# Editing a minibinder against a cyanobacterial J domain-containing protein

The target was a J domain-containing protein from Cyanophyceae.

Target sequence: MSNNDQVTQYTAGALKSQYKTFKQAKLALNIKAQSWQALVDKLNAPSYEQIKEQLLKLEQENQFLQKENEILKNSISKTKDFDEVGFWLLDKNFNRSNFSDFEISEEQTKIESKANLFYKKLAQKYHPDKGGTEMQMSNLNRLYEQMMALVAMNNGLGR

Starting minibinder sequence: SNLSAAERKRIMEILFDINDIVGDAIQRYYRLGSEASGISEEDLRYLERLQNRIIDALAALAR

This is the structural model for those sequences.
Amino acid sequence: MSNNDQVTQYTAGALKSQYKTFKQAKLALNIKAQSWQALVDKLNAPSYEQIKEQLLKLEQENQFLQKENEILKNSISKTKDFDEVGFWLLDKNFNRSNFSDFEISEEQTKIESKANLFYKKLAQKYHPDKGGTEMQMSNLNRLYEQMMALVAMNNGLGR
Amino acid sequence: SNLSAAERKRIMEILFDINDIVGDAIQRYYRLGSEASGISEEDLRYLERLQNRIIDALAALAR
């Protein structure tokens, strides 16, 4: 396992103590530079080997994450009858970034009648008489309030 | 209210932006649990109260 910590850093002071002149340092190191600092910067740049090793580590991590995602997907697929909308209503996640989890389209945040149809459809499904819970209905009402605020904002906030 | 429609819209945009952050944290808690999300149950209750106040403010501004 290579823990290559190629963090050896050159400094202008160290180079000046090793080489008497800038010209001698450039010739000995065979590096084109216009100043001591430029010479130091080129010496401290990550080598091709360091970049290659970092890429290999990232590829291995990516493969590991892909396999972990595959395992999670297989676990989810065993619950094909899982009611994702009903589950998220229990989690009280009411922000617009998750509207797709509630199957809310962009039109339903712009057109009042479409927001109302969405609310009526879900309220009928999650009503306590239909197997829903009071928490699901309460959270649906909070979600609807956000939708209606977006509708009002998108239509210029009438008086 | 003494706020113009433009002022209300600007405030609502800010409140929605804040609620995006708050809601994302709440979602992380419920999907990952307290330890993995780094969000304690006390933090969650604060975030949920904040989200409710934001939604109330949005509803009031939208009238």

None of these binders was made or assayed, and all structures and binding effects are computed predictions.

1. Glu13Asp/Gln51Arg was computed to be highly favorable. On the binder's second helix, Gln51 had rested against target Phe94. Arginine kept that contact, extended along Asn95 and hydrogen-bonded to the backbone of Lys92. On the first helix, the shorter Asp13 only grazed target Met153, and binder Lys9 loosened from it too, while binder Asn19 and Gly23 gained backbone hydrogen bonds to target Asn95 and Asn93. Arginine's reach seemed the likelier source of the gain, although the edits were not separated. Both entered the parent sequence.

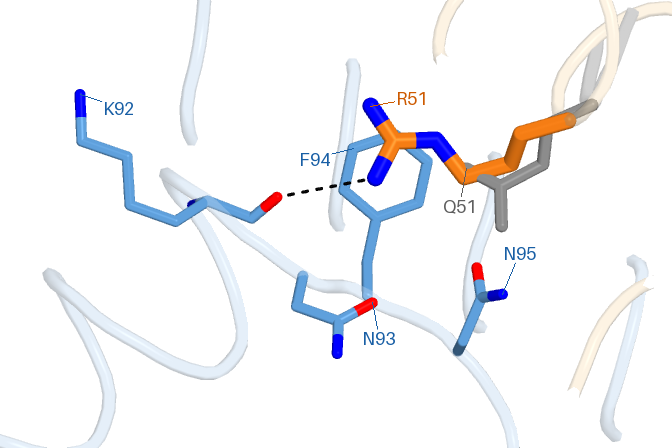
Gln51Arg beside target Lys92, Asn93, Phe94 and Asn95, with the old side chain gray, the new one orange and target residues blue. Dashes in these pictures mark polar contacts in a single prediction; the text follows the consensus of the predictions, so the two can differ.

2. The Gln27Tyr/Arg51Phe candidate was expected to be a much weaker binder than the parent sequence. It could not be placed reliably on the target, so its contacts were unknown. Gln27 had touched target Trp88 and hydrogen-bonded to Asn93 and Asn98, while Arg51 had bonded to the target backbone. Rigid rings were plausibly poor substitutes for these flexible polar side chains, and phenylalanine's side chain cannot donate a hydrogen bond at all.

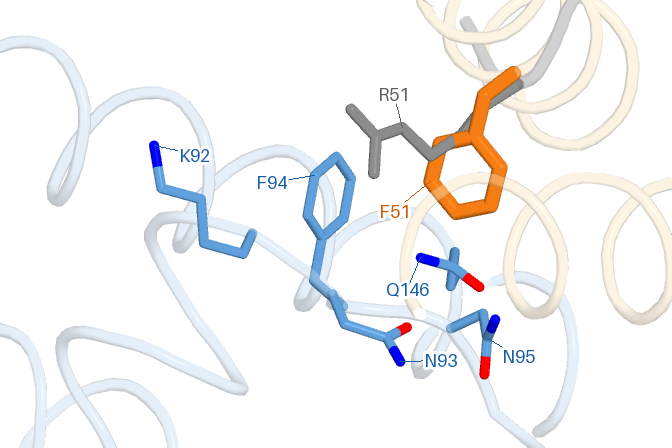
Arg51Phe with target Lys92, Asn93, Phe94, Asn95 and Gln146.

3. Lys9His/Met12Arg was computed to be unfavorable. The binder adopted a different pose, in which neither new residue held a lasting contact. Lys9 had been marginal, but Met12 had lain across target Ala149, Met153 and Leu157. Putting a charge against that hydrophobic patch was probably the greater problem.

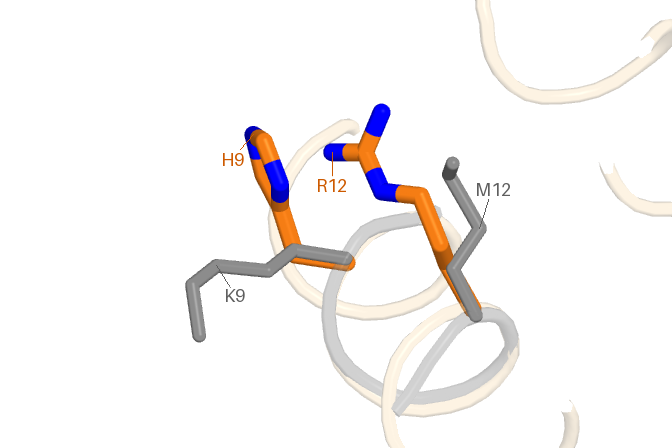
Lys9His/Met12Arg, with the old binder superposed on the new pose and no target residue near enough to draw.

4. With Gly23Leu, a far weaker binder was expected, and no dependable pose emerged. The backbone of Gly23 had come close enough to hydrogen-bond to target Asn93, which suggested that there was little room for a bulky side chain between the binder helix and the target loop.

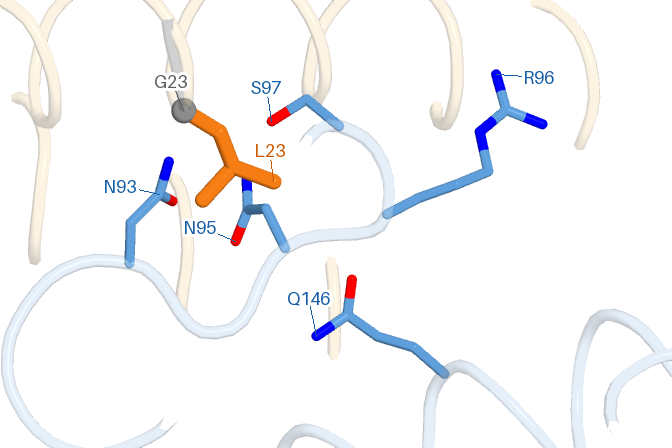
Gly23Leu overlaid on the earlier pose, with target Asn93, Asn95, Arg96, Ser97 and Gln146.

5. Asp13Glu/Asp24Ile was expected to give a stronger binder. The restored Glu13 again reached target Met153, as did binder Lys9. Binder Ala5 settled against target Leu157 and binder Gln27 against target Asn93, though binder Ile55 left target Glu145. Ile24, like the aspartate before it, only brushed target Ser97, so the benefit could have come from the recovered packing, the loss of a charge at position 24, or both. This candidate became the parent sequence.

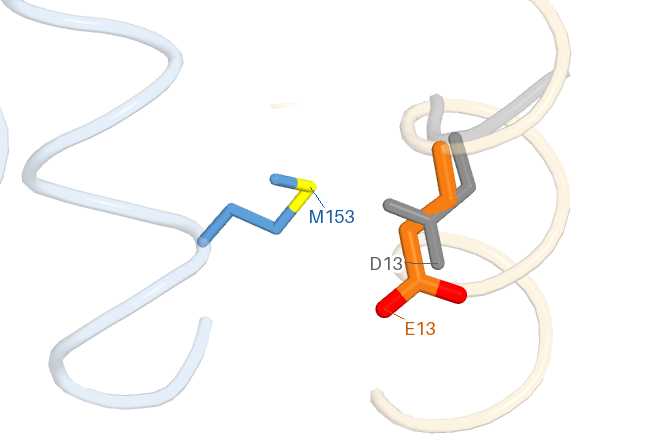
Asp13Glu next to target Met153.

6. The computed effect of Ala5Ser/Asn52His was unfavorable. Ser5 exchanged alanine's nonpolar contact with target Leu157 for a hydrogen bond to its backbone. His52 retained asparagine's backbone bond to target Arg142, added a side-chain bond, and leaned on both Arg142 and Phe94. Elsewhere, binder Ile55 regained target Glu145, while binder Gln27 lost its packing against target Asn93. The contacts looked richer overall and did not readily explain the result.

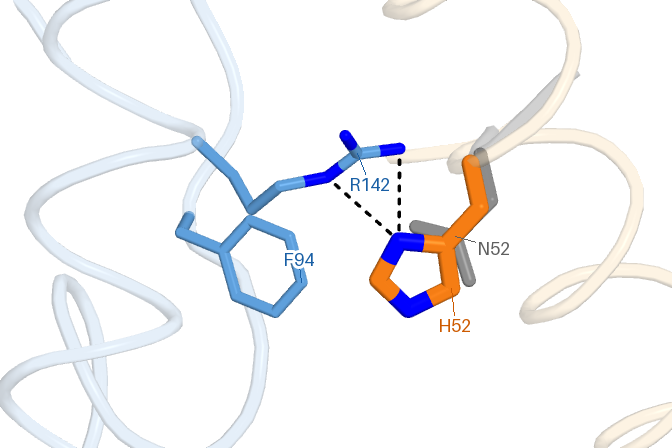
Asn52His with target Phe94 and Arg142.

7. Tyr30Phe/Arg51Lys was computed to be strongly unfavorable. Phe30 sat against target Trp88 and Lys92 just as tyrosine had. Lys51 still touched target Phe94, but lost Asn95 and bonded to the backbone of Phe94 instead of Lys92. Binder Gln27 also eased away from target Asn93. This pointed to a need for arginine's longer reach and flat guanidinium group beyond charge alone, although a cost from losing the tyrosine hydroxyl could not be excluded.

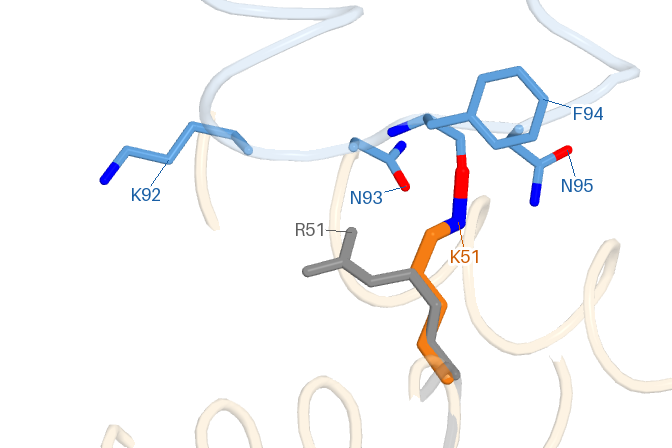
Arg51Lys alongside target Lys92, Asn93, Phe94 and Asn95.

8. Arg8Gln was expected to weaken binding greatly. Arg8 had lain along target Leu157 and hydrogen-bonded to the backbone of Gly158, whereas glutamine made no persistent contact. Binder Ala5 and Gln27 also lost their packing against target Leu157 and Asn93, respectively. The long arginine apparently fastened this end of the helix to the target's C-terminal tail.

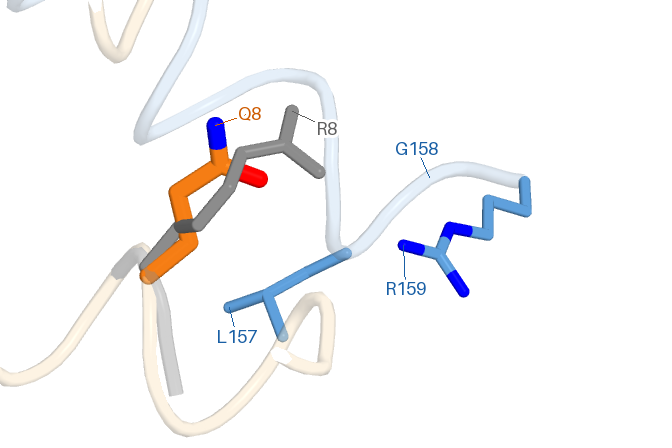
Arg8Gln near target Leu157, Gly158 and Arg159.

9. For Phe16Leu/Ile24Ser, the expectation was a much weaker binder. Phe16 had nestled among target Arg96, Ala149, Leu150 and Met153, and the smaller leucine no longer reached Ala149. Ser24 skimmed target Ser97 much as isoleucine had. Packing was also lost between binder Lys9 and target Met153, and between binder Gln27 and target Asn93. An underfilled hydrophobic site was a reasonable explanation, but either edit could have contributed.

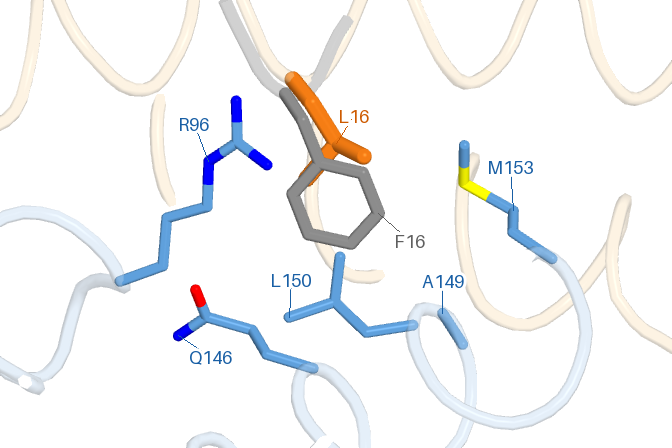
Phe16Leu among target Arg96, Gln146, Ala149, Leu150 and Met153.

10. Asp43Glu was computed to be favorable and was carried into the parent sequence. Neither acid made a steady contact with the target from this second-helix position. On the first helix, however, binder Asp20 gained hydrogen bonds with target Ser97, involving the backbone of each, and binder Ile24 closed against the same serine. The effect appeared indirect, and the contacts did not reveal how an extra methylene produced it.

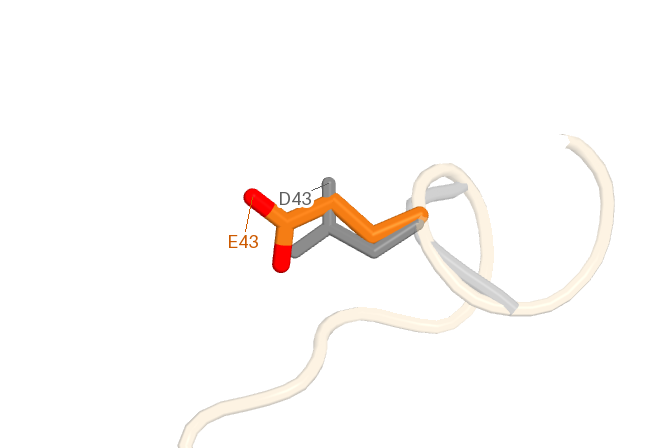
Asp43Glu, with the old binder superposed on the new pose and no target residue within drawing range.

11. Ala5Ser/Ile24Asp was computed to be very unfavorable. Ser5 formed a hydrogen bond to the backbone of target Gly158, which alanine had only grazed. Asp24 drew back from target Ser97, and binder Asp20 lost its bonds to that serine while settling against target Arg96. Binder Phe16 lost target Gln146, although binder Gly23 gained a backbone bond to target Asn93. Disruption around Ser97 probably outweighed the new bonds.

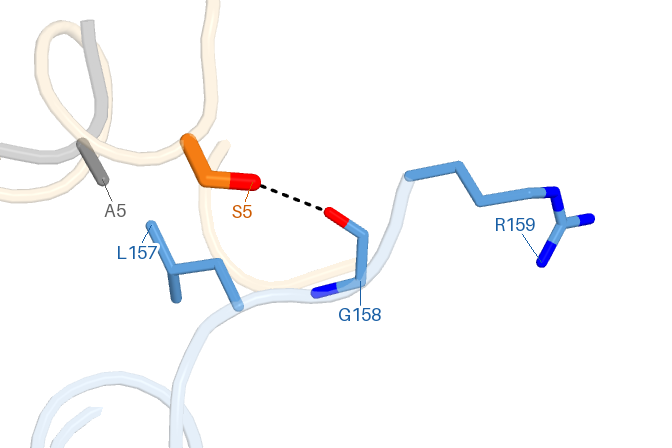
Ala5Ser with target Leu157, Gly158 and Arg159.

12. The Ile21Leu candidate was expected to bind about as well as the parent sequence. Neither side chain engaged the target consistently, which fitted a neutral exchange between similar hydrophobic residues. Ile21 was retained.

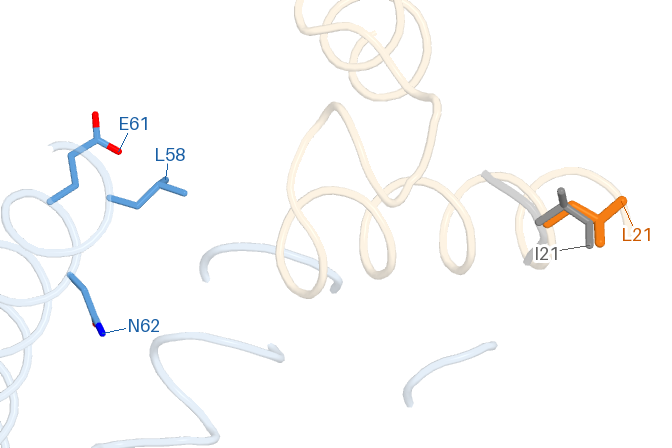
Ile21Leu with target Leu58, Glu61 and Asn62.

13. Ile24Leu was expected to make a far weaker binder. Leucine scarcely met target Ser97, where isoleucine had fitted closely. Binder Asp20 lost its hydrogen bonds to that serine, and binder Gln27 came off target Trp88. Since these isomers are similarly hydrophobic, shape seemed decisive, with isoleucine's branch near the backbone perhaps supporting the target loop in a way that leucine, like aspartate, did not.

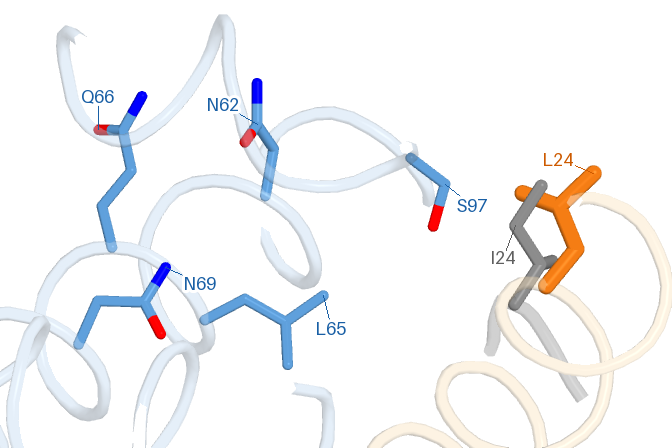
Ile24Leu with target Asn62, Leu65, Gln66, Asn69 and Ser97.

14. Asn19Asp/Asp56Leu was computed to be highly unfavorable, and the complex could not be modelled with confidence. Asn19 had made a backbone hydrogen bond to target Asn95. Asp56 had formed a salt bridge with target Arg142 despite lying near the like-charged Glu145. Leucine would relieve that repulsion but sacrifice the bridge, while Asp19 would bring a charge close to the target loop. Either could have been responsible.

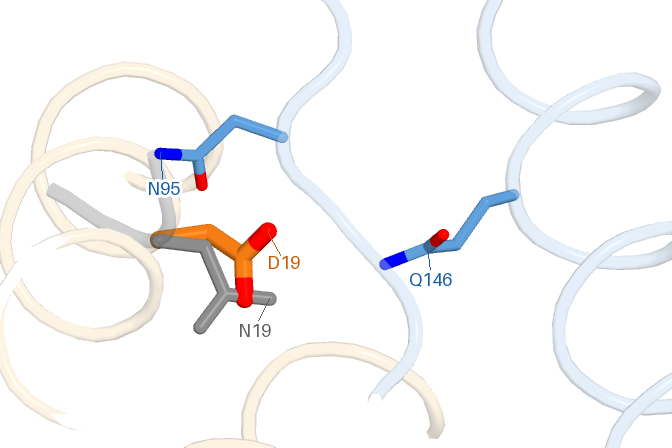
Asn19Asp beside target Asn95 and Gln146.

15. With Ile26Tyr/Ala62Leu, the candidate was expected to be a much weaker binder, and its placement was uncertain. Ile26 had made only glancing contact with target Lys92, while Ala62 had sat against target Ala149. Both edits added bulk, so crowding was plausible, but there were no reliable new contacts to confirm it.

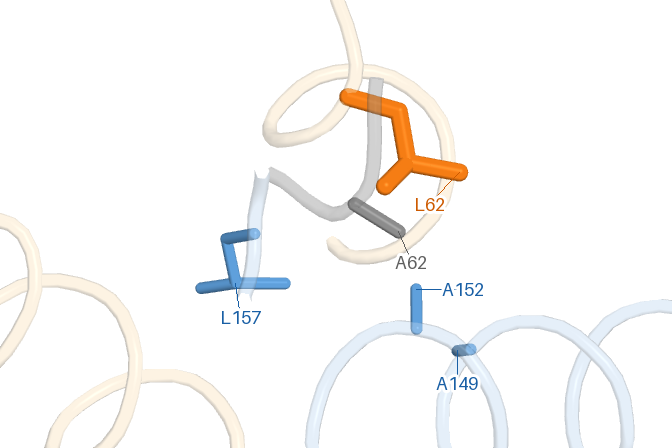
Ala62Leu overlaid on the earlier pose, with target Ala149, Ala152 and Leu157.

16. Gly23Gln/Gln27Leu had a strongly unfavorable computed effect. Gln23 came to rest on target Asn93, but Leu27 hardly reached that residue and lacked both Gln27's hydrogen bond to it and its contact with target Trp88. Binder Asn19 and Asp20 lost backbone bonds to target Asn95 and Ser97, and binder Phe16 lost target Gln146. Added bulk at position 23 and a missing amide at 27 may both have unsettled the fit along the loop.

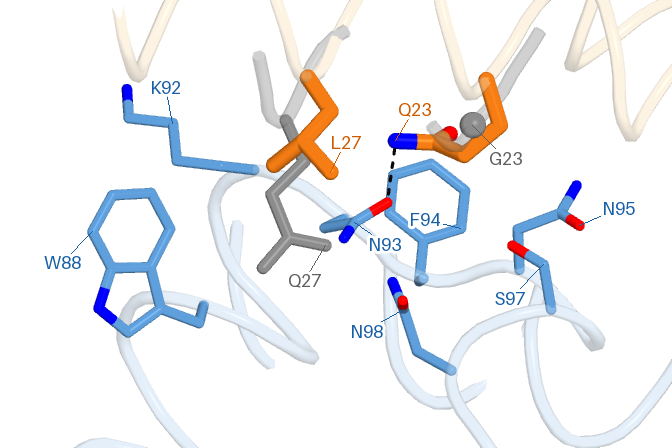
Gly23Gln/Gln27Leu with target Trp88, Lys92, Asn93, Phe94, Asn95, Ser97 and Asn98.

17. Arg51Asn was expected to yield a far weaker binder. The short asparagine lost the hydrogen bond to the backbone of target Lys92 and only brushed Phe94 and Asn95. Binder Phe16 slipped from target Gln146 and Ala149, and binder Asp20 lost its backbone bond to target Ser97, though binder Gly23 gained one to target Asn93. This edit isolated position 51 and supported the inference that arginine's length and hydrogen bonding helped seat the wider interface.

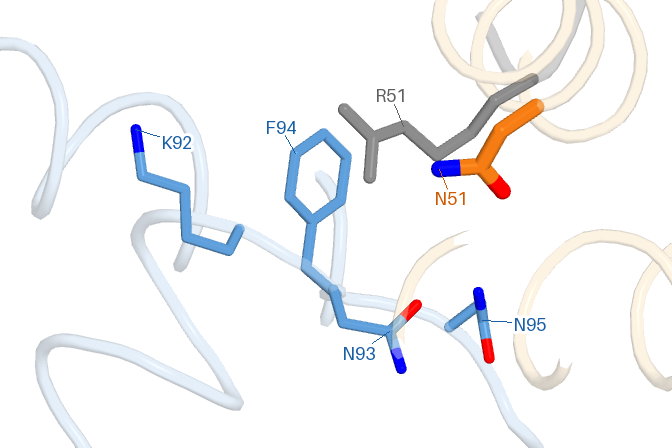
Arg51Asn next to target Lys92, Asn93, Phe94 and Asn95.

The best design was candidate 10, which carried Asp24Ile/Asp43Glu/Gln51Arg relative to the start. Its interface was modelled with confidence, and it was expected to be a much stronger binder than the starting design.

Final sequence: SNLSAAERKRIMEILFDINDIVGIAIQRYYRLGSEASGISEEELRYLERLRNRIIDALAALAR

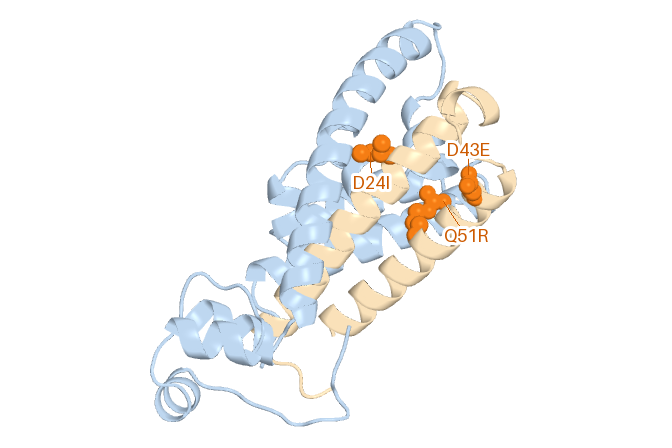
The final complex, with the target pale blue, the binder pale orange and side chains that differ from the start as orange spheres.

The predictions favored a binder that covered the target's hydrophobic patch at Ala149, Leu150, Met153 and Leu157 with nonpolar side chains: a flexible Met12, an aromatic Phe16 and a small Ala62. Beside the patch, they favored a long Arg8 on the binder to reach the target's tail.

Along the target stretch from Trp88 to Ser97, they favored close fit and hydrogen bonding. The clearest preferences were for binder Arg51 and the beta-branched Ile24, with a side-chain-free Gly23 leaving room for the loop. Binder Gln27 supplied an amide for target Asn93, and binder Tyr30 and Arg31 covered target Trp88. Acids met the target's arginines, with binder Asp17 and Asp20 at Arg96 and binder Asp56 at Arg142, while binder Glu43 seemed to help indirectly.

The predictions argued most directly against shortening binder Arg8 or Arg51 and against leucine at positions 23 or 24. Paired edits also cautioned against a charge at 12, a smaller residue at 16, and loss of the amide at 27 or the acid at 56. Extra hydrogen bonds at the rim did not in themselves signal better predicted binding.